# Minibinder mutations against phosphoribosyl-ATP pyrophosphatase

The target was a bacterial phosphoribosyl-ATP pyrophosphatase, an enzyme of histidine biosynthesis. The binding site was largely helical, with exposed hydrophobic side chains among polar and charged ones.

Target sequence: MPDSLSKVEKEKQDLCFLPELYKLLENRRDEGQVEQSYTAKLMQEGLDSILKKIGEETTELVLAAKNSDHREQVHEISDLCYHLLVLMVYHGIPLDDIQSELKRRLGTSGIEEKKSRNLS

The starting design was a 66-residue minibinder with three helices: GLSKEEKLAIAAILFTLARLYGLDEEAINVADYFIDDEEERDAFIEKMLKVSEEVMRELVKIAKNH

Folding the sequences together gives this model.
């Protein structure tokens, strides 16, 4: 059955969902009812509350990496990534700006450039 | 400098962020930058491919349920 490998690749492509998630969070920012939505409430509380959550999740991520607990690591990374997206939506930072910077810094040419400077 | 735990945490989040943005080669480069030992690097990559896929699914669940 050639379908199992093709299905995995199709599921990975279907998981390229970040623009849809970003749009959902924009809707929660603009239309969310704070008594019914955690995200709407967090956005209403404002920047300091969002940043506090990010700081808390970053600390938990470091602790999870130290403990090597798979489930805990997934949870903490997910919580951090979620609140980073909330921050981006709060400030109106486009996904494409972040993607372009990550591609520039983490691309093979960027990595090789840093390695060359360190060797000299 | 950074402790080993701090480096691993940074590598894990950067790997996952790159994967979220569809930057698979760049995710592998993150492991290459932060982890010198080849066996540790390969184990990190294998683990983090699974972790990042689970993170993607968790983010969908979080977004739909709030």
């Amino acid at each position: 059955m050639p379908d199992s490998l093709s299905k995995v690749e199709k599921e990975k492509q279907d998981l390229c969902f970040l623009p849809e998630l970003y749009k959902l969070l924009e809707n929660r920012r603009d239309e969310g009812q704070v008594e019914q939505s955690y995200t709407a409430k967090l956005m209403q509380e404002g920047l300091d509350s969002i940043l506090k959550k990010i700081g808390e999740e970053t600390t938990e991520l470091v602790l999870a990496a130290k403990n090597s607990d798979h489930r805990e690591q997934v949870h903490e990374i997910s919580d951090l990534c979620y609140h980073l997206l909330v921050l981006m939506v709060y400030h109106g930072i486009p996904l494409d700006d972040i993607q372009s910077e990550l591609k520039r810094r983490l691309g093979t040419s960027g990595i090789e450039e840093k390695k060359s400077r360190n060797l000299s | 400098g950074l402790s080993k735990e701090e480096k691993l945490a940074i590598a894990a989040i950067l790997f996952t962020l790159a994967r979220l943005y569809g930057l698979d080669e760049e995710a592998i480069n993150v492991a290459d930058y932060f982890i010198d030992d080849e066996e540790e690097r390969d184990a990190f990559i294998e683990k983090m491919l699974k972790v990042s896929e689970e993170v993607m699914r968790e983010l969908v669940k979080i977004a739909k349920n709030h």

All structures and binding changes here were computed, not measured. Each variant was compared with the parent sequence, meaning the best design up to that point. Mutations always refer to the binder.

## L23Y + V51N

With L23Y + V51N, the binder was predicted to grip the target far more loosely than the parent sequence. The binder's loop residue Leu23 had rested against target Gln99, Leu102 and Lys103, and its Val51, in helix 3, against target Val74. The variant could not be placed reliably, so any harm from the bulkier ring or the polar amide could not be traced.

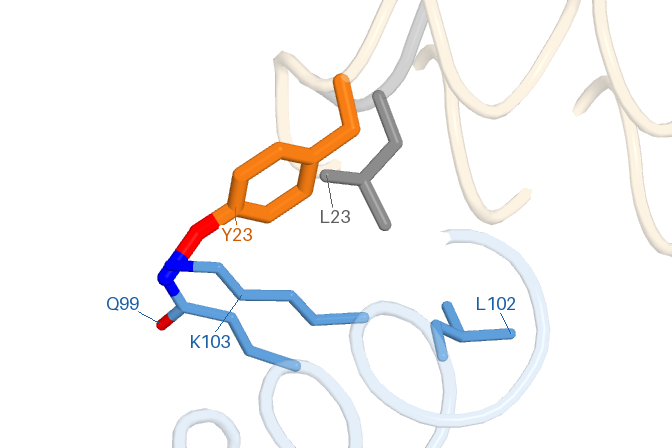
L23Y beside target Gln99, Leu102 and Lys103, with the old side chain gray, the new one orange and target residues blue. These views use one predicted model apiece and draw its polar contacts as dashes; the description keeps to bonds found in a majority of the models.

## V55M + I62W

Under V55M + I62W, the modelled interface became much weaker. In helix 3, binder Val55 had fitted against target Val74, Ile77 and Ser78, and binder Ile62 against target Tyr82. Both replacements were larger and may have crowded this face, though no dependable binding arrangement emerged to show it.

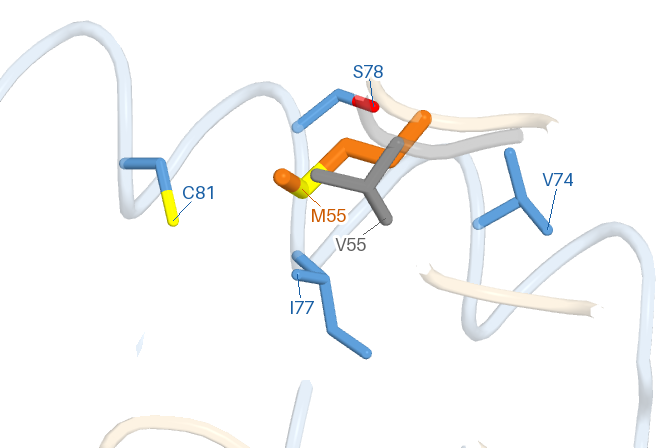
V55M with target Val74, Ile77, Ser78 and Cys81.

## K47V + L59H

The binder bearing K47V + L59H badly underperformed the parent sequence in the prediction. Binder Lys47 had hydrogen-bonded to target Gln73, and binder Leu59 had covered target Cys81 and Tyr82. Valine cannot make that side-chain bond, and histidine is more polar than leucine, but the complex was too uncertain to blame either.

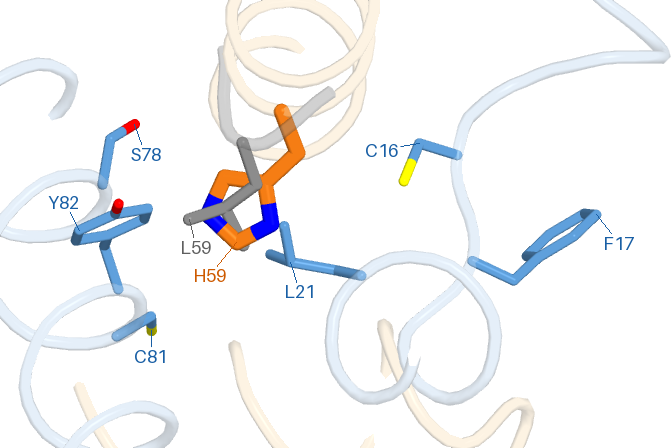
L59H with target Leu21, Ser78, Cys81 and Tyr82.

## Y33F + E53L

When the binder carried Y33F + E53L, its predicted affinity held steady. In helix 2, Phe33 kept the tyrosine's contact with target Ile111 but not Lys114. Binder Leu53 reached target Glu11, whereas Glu53 had lacked a stable partner. Neither change appeared to matter much, and both were left behind.

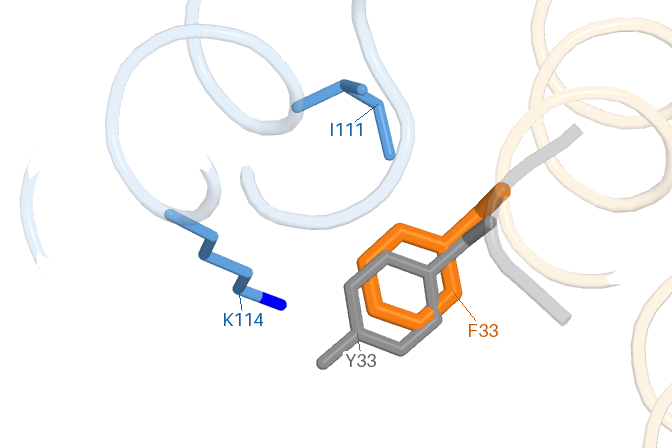
Y33F with target Ile111 and Lys114.

## E26D + E53M

Introducing E26D + E53M sharply lowered predicted binding. The shorter Asp26, in binder helix 2, still met target Leu106 but lost the glutamate's contact and salt bridge with Lys103. Binder Met53 found no lasting partner, while Leu59 gained target Ser78. Shortening residue 26 was the likelier cause, although it was not tested alone.

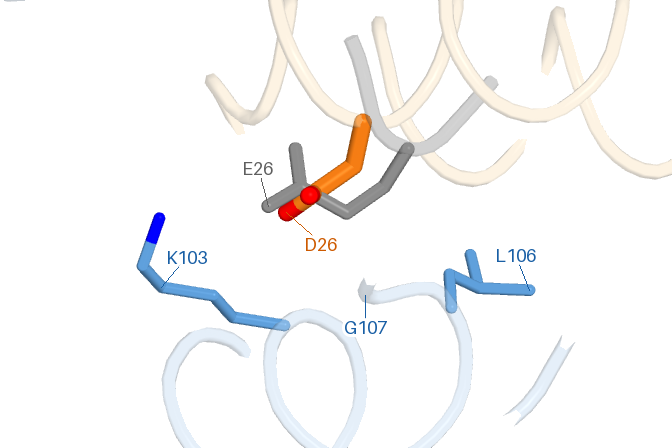
E26D with target Lys103, Leu106 and Gly107.

## Y21F

Y21F was predicted to be favorable for binding. At the end of binder helix 1, Phe21 kept the tyrosine's contacts with target Leu18, Leu95, Ile98, Gln99 and Leu102, along with the backbone hydrogen bond to Gln99, and added Met88. This mostly hydrophobic pocket probably preferred a ring with no hydroxyl to bury. The variant became the parent sequence.

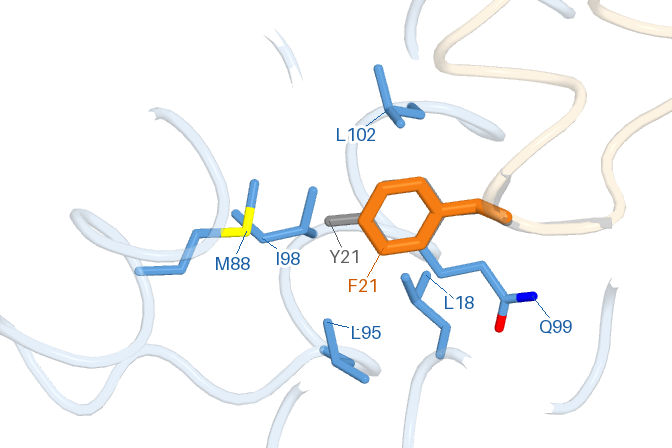
Y21F among target Leu18, Met88, Leu95, Ile98, Gln99 and Leu102.

## T16I + G22V

Once T16I + G22V was made, the modelled grip was far looser than that of the parent sequence. Binder Ile16, in helix 1, met target Ile77 as threonine had, and loop residue 22 still had no steady partner. Binder Glu58 gained target Ser78, but Ile13, Phe21 and Lys47 lost target Leu80, Met88 and Gln73, respectively. These scattered losses suggested a disturbed fit without identifying which mutation caused it.

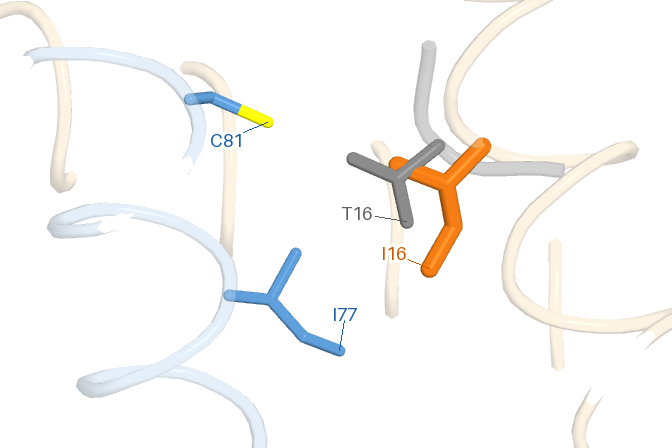
T16I with target Ile77 and Cys81.

## E5K + V55L

E5K + V55L made the predicted interface much weaker. Binder Lys5 lost the contact Glu5 had made with target Lys66, possibly through charge repulsion. Binder Leu55 kept target Ile77 and Ser78 but lost Val74. The binder shifted, separating its Ile13, Thr16 and Leu20 from target Leu80, Ile77 and Cys81. As with methionine, a larger residue at 55 may have fitted poorly, though neither was tested alone.

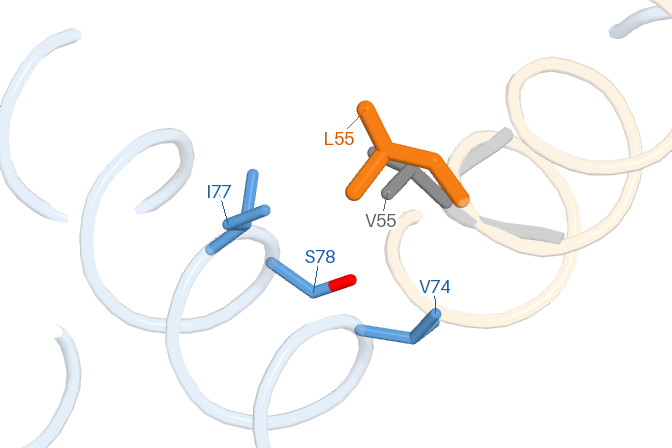
V55L with target Val74, Ile77 and Ser78.

## V60T

The binder bearing V60T was predicted to perform like the parent sequence. Val60, in helix 3, had leaned on target Phe17, whereas the similarly sized but polar threonine only grazed Phe17 and Leu21. Binder Leu59 gained target Leu21, Lys64 gained a backbone hydrogen bond to target Arg28, and Phe21 lost target Met88. The changes may have balanced out, and the mutation was not kept.

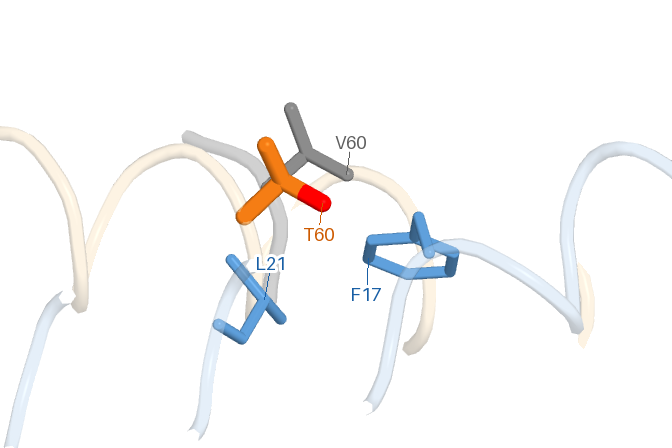
V60T with target Phe17 and Leu21.

## G22V + A63V

With G22V + A63V, predicted affinity rose. Near the end of binder helix 3, Ala63 had only skimmed the target. Val63 nestled against target Leu21, Leu24, Leu25 and Tyr82, with a backbone hydrogen bond to Arg28. Binder Val22 reached target Leu15, which glycine had not. Binder Leu59 also gained target Leu21 and Leu85, and Glu58 gained target Ser78, while Phe21 lost target Met88.

Filling the leucine-lined hollow was a plausible explanation, but neither mutation was isolated. Both entered the parent sequence.

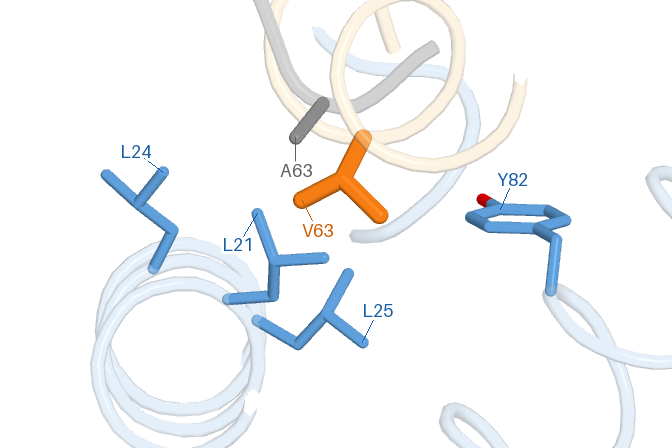
A63V with target Leu21, Leu24, Leu25 and Tyr82.

## K47Q

Introducing K47Q left predicted binding intact. Binder Gln47 preserved the lysine's hydrogen bond to target Gln73, suggesting that the positive charge was dispensable. Binder Val51 gained target Gln73, and Val22 lost target Leu15. The parent sequence retained lysine.

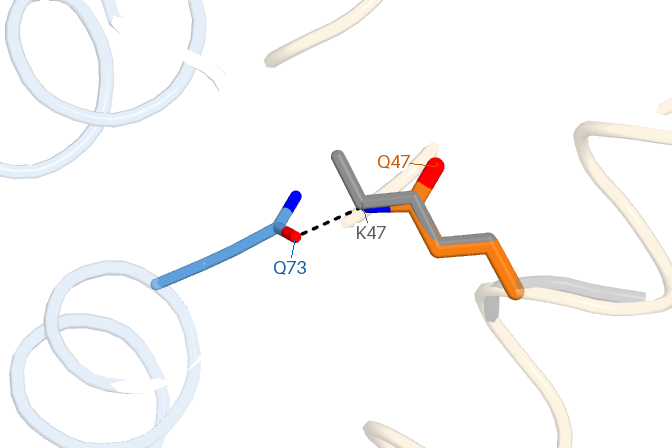
K47Q with target Gln73.

## L17I + Y33I

L17I + Y33I was neutral for predicted binding. In helix 1, binder Leu17 had sat against target Leu84, which isoleucine only brushed. Binder Ile33 kept target Ile111 but gave up the tyrosine's contacts with Lys114 and Lys115 and its hydrogen bond to Asn118. Binder Val22 again lost target Leu15. These contacts apparently contributed little, and the variant was set aside.

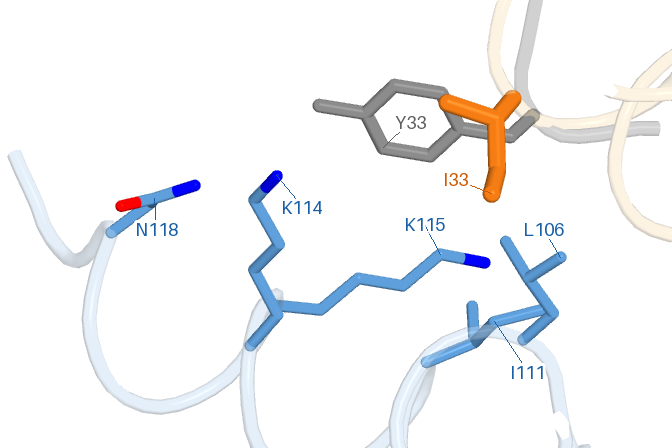
Y33I with target Leu106, Ile111, Lys114, Lys115 and Asn118.

## L23E + K47L

After L23E + K47L, the binder was expected to hold the target more loosely than the parent sequence. Binder Glu23 lost the leucine's packing against target Gln99 and Leu102 and scarcely reached Lys103. Binder Leu47 could not hydrogen-bond to target Gln73 and only grazed His70. Binder Phe21 and Val22 found extra hydrophobic partners, but Glu5 and Ala9 came away from target Lys66 and Val62. Either mutation could have accounted for the decline.

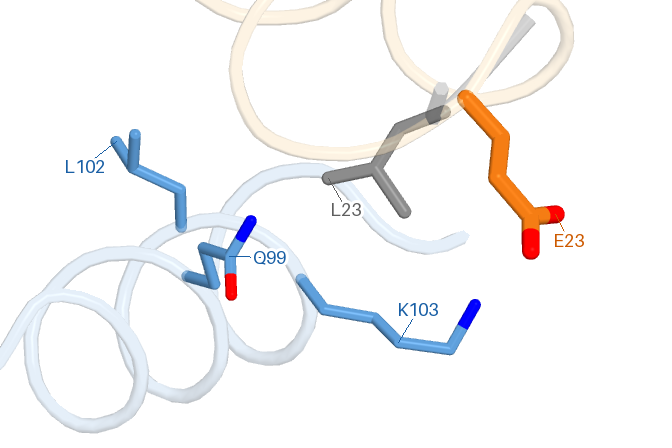
L23E with target Gln99, Leu102 and Lys103.

## E53D

Under E53D, the modelled interface became neither stronger nor weaker. Neither acid at this helix 3 position engaged the target consistently, which probably explained the tolerance. Binder Val22 lost target Leu15 and Tyr33 lost target Lys114 at no evident cost. The mutation was not carried forward.

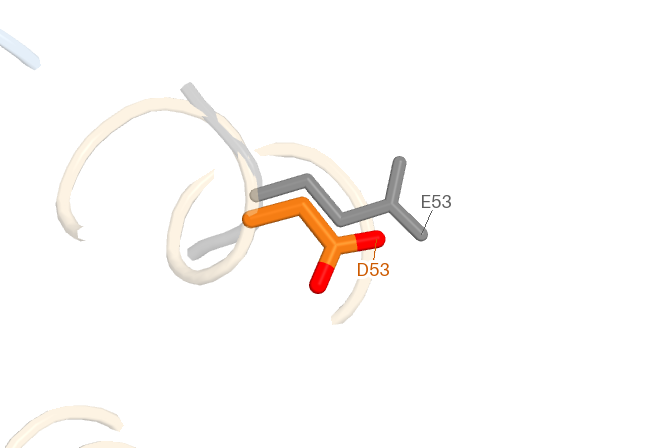
E53D, with no target residue close enough to be drawn.

## F21D

The binder bearing F21D fell far short of the parent sequence in the prediction. Binder Asp21 touched and hydrogen-bonded to target Gln99 but abandoned Leu18, Leu95, Ile98 and Leu102. Binder Leu20 traded target Cys81 for Leu18, and Leu23 lost target Gln99 and Leu102. A small, charged side chain presumably left the hydrophobic pocket unfilled and unsettled its neighbors, consistent with the preference for phenylalanine over tyrosine.

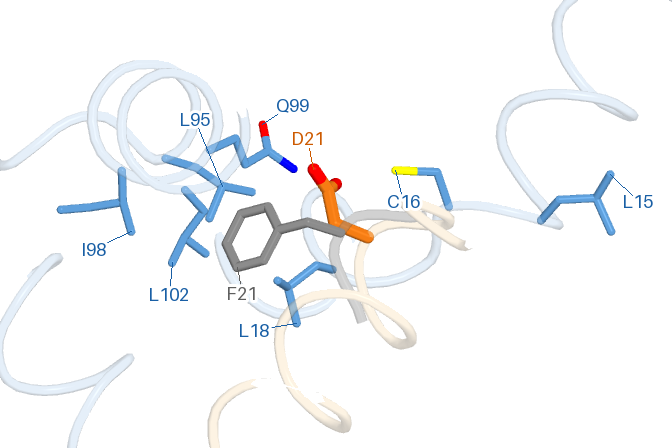
F21D with target Leu18, Leu95, Ile98, Gln99 and Leu102.

## E5Y + Y33Q

When the binder carried E5Y + Y33Q, its computed affinity rose. Binder Tyr5 lay against target Lys66, as glutamate had, and nearby Glu6 and Ala9 gained target Val62 and Leu61. Binder Gln33 gave up the tyrosine's partners, including target Ile111 and Asn118, and only skimmed Arg105 and Leu106. Binder Glu26 lost its salt bridge with target Lys103, so that bridge was evidently not essential, and Glu58 lost target Ser78.

Better seating of helix 1 may have outweighed the losses, but the mutations were not separated. Both joined the parent sequence.

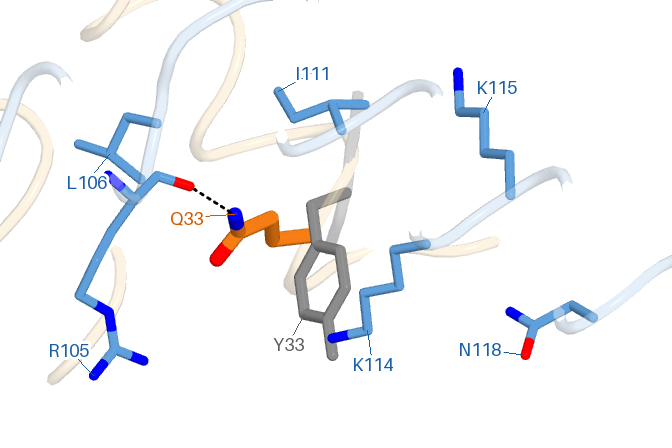
Y33Q with target Arg105, Leu106, Ile111, Lys114, Lys115 and Asn118.

## A18Q + V60M

Introducing A18Q + V60M lowered predicted binding. In helix 1, binder Ala18 had hardly reached target Leu106, whereas Gln18 contacted Leu102 and Leu106 and hydrogen-bonded to the Leu102 backbone. Binder Met60 exchanged the valine's packing against target Leu21 for glancing contact with Phe17 and Leu21. Since threonine had been tolerated with similarly light contact, the contacts did not readily explain the decline.

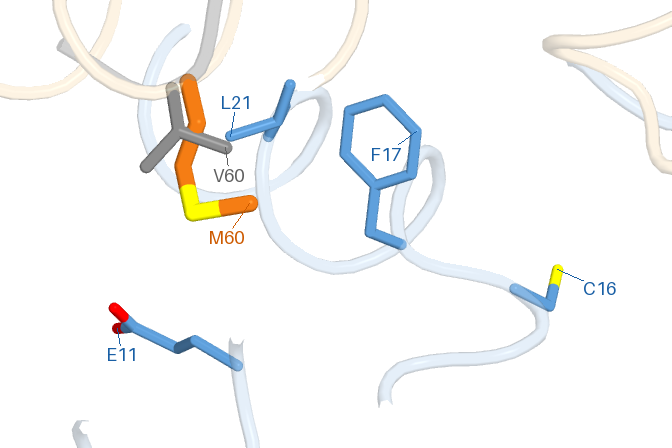
V60M with target Glu11, Cys16, Phe17 and Leu21.

## N29Q

N29Q was neutral for modelled binding. In binder helix 2, the longer Gln29 kept target Ile111 and added Gly107 but lost the asparagine's hydrogen bond to the Leu106 backbone. Binder Gln33 took up a bond to that backbone, perhaps compensating, and Phe21 regained target Met88. The parent sequence was unchanged.

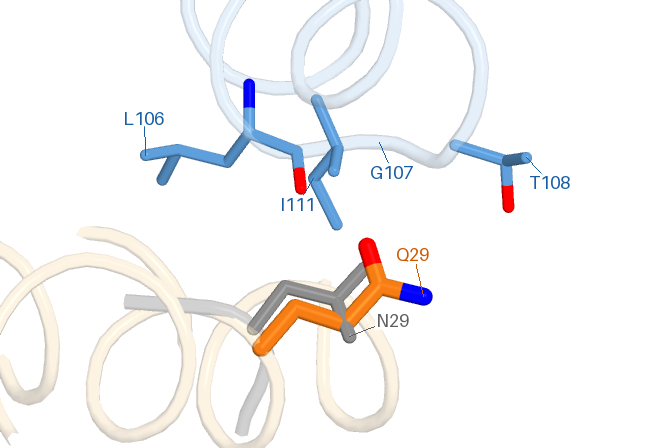
N29Q with target Leu106, Gly107, Thr108 and Ile111.

## T16W + K64F

With T16W + K64F, the predicted grip was far looser than that of the parent sequence. Binder Trp16 kept target Ile77 and added Cys81, while Phe64, late in helix 3, lost the backbone hydrogen bond to target Arg28. Despite gains elsewhere, including contacts with target Ser78 and Leu106, binder Tyr5, Glu6 and Ala9 parted from target Lys66, Val62 and Leu61. Extra bulk at 16 may have displaced helix 1, as isoleucine might also have done, but both came with another mutation.

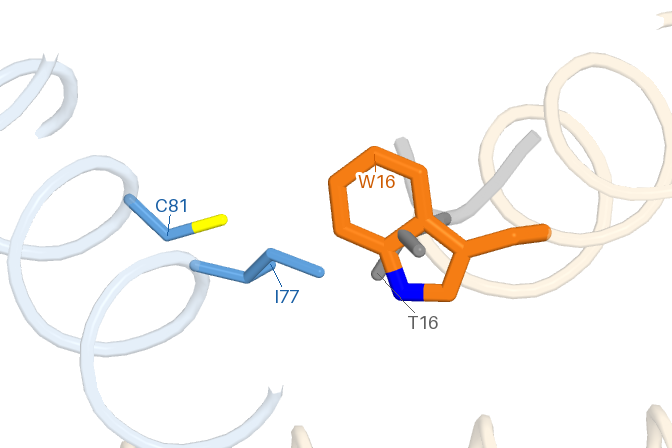
T16W with target Ile77 and Cys81.

## Final design

The best design combined E5Y + Y21F + G22V + Y33Q + A63V. It was predicted to bind far better than the starting design, with a confidently modelled interface.

Final sequence: GLSKYEKLAIAAILFTLARLFVLDEEAINVADQFIDDEEERDAFIEKMLKVSEEVMRELVKIVKNH

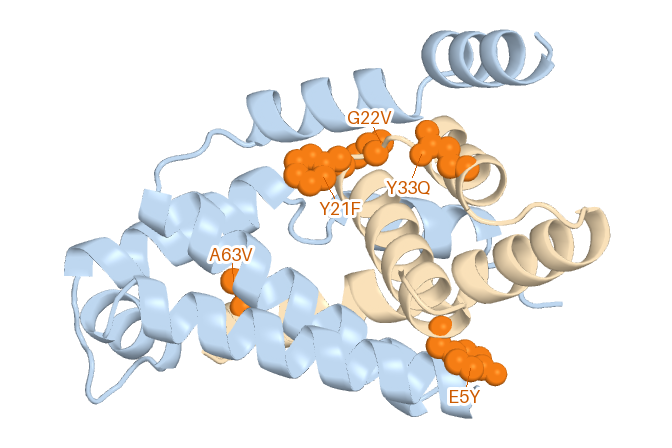
The final complex, with the target pale blue, the binder pale orange and side chains that differ from the start as orange spheres.

## What the target wants from a binder

The predictions favored hydrophobic side chains of well-matched size. The clearest case was binder position 21, where phenylalanine suited the pocket around target Leu18, Leu95, Ile98 and Leu102 better than tyrosine and far better than aspartate. Binder Leu23 lay beside it, and Ile13, Thr16, Leu17 and Leu20 continued the interface along helix 1.

In helix 3, the modelled interface relied on binder Val51 and Val55 near target Val74, Leu59 and Ile62 near target Tyr82, and Val63 among target Leu21, Leu24 and Leu25. Val63, like Val22, Tyr5 and Gln33, was favored only as part of a pair.

At the edges, the predictions accepted lysine or glutamine at binder position 47 for bonding to target Gln73, and asparagine or glutamine at 29. Position 33 tolerated varied chemistry, and 53 made little contact.

The predictions argued most directly against a small, charged residue at binder position 21. Paired mutations gave less certain warnings against enlarging 16, 55 or 62, replacing Leu23, shortening Glu26, putting polar residues at 51 or 59, placing lysine at 5, and making 47 hydrophobic.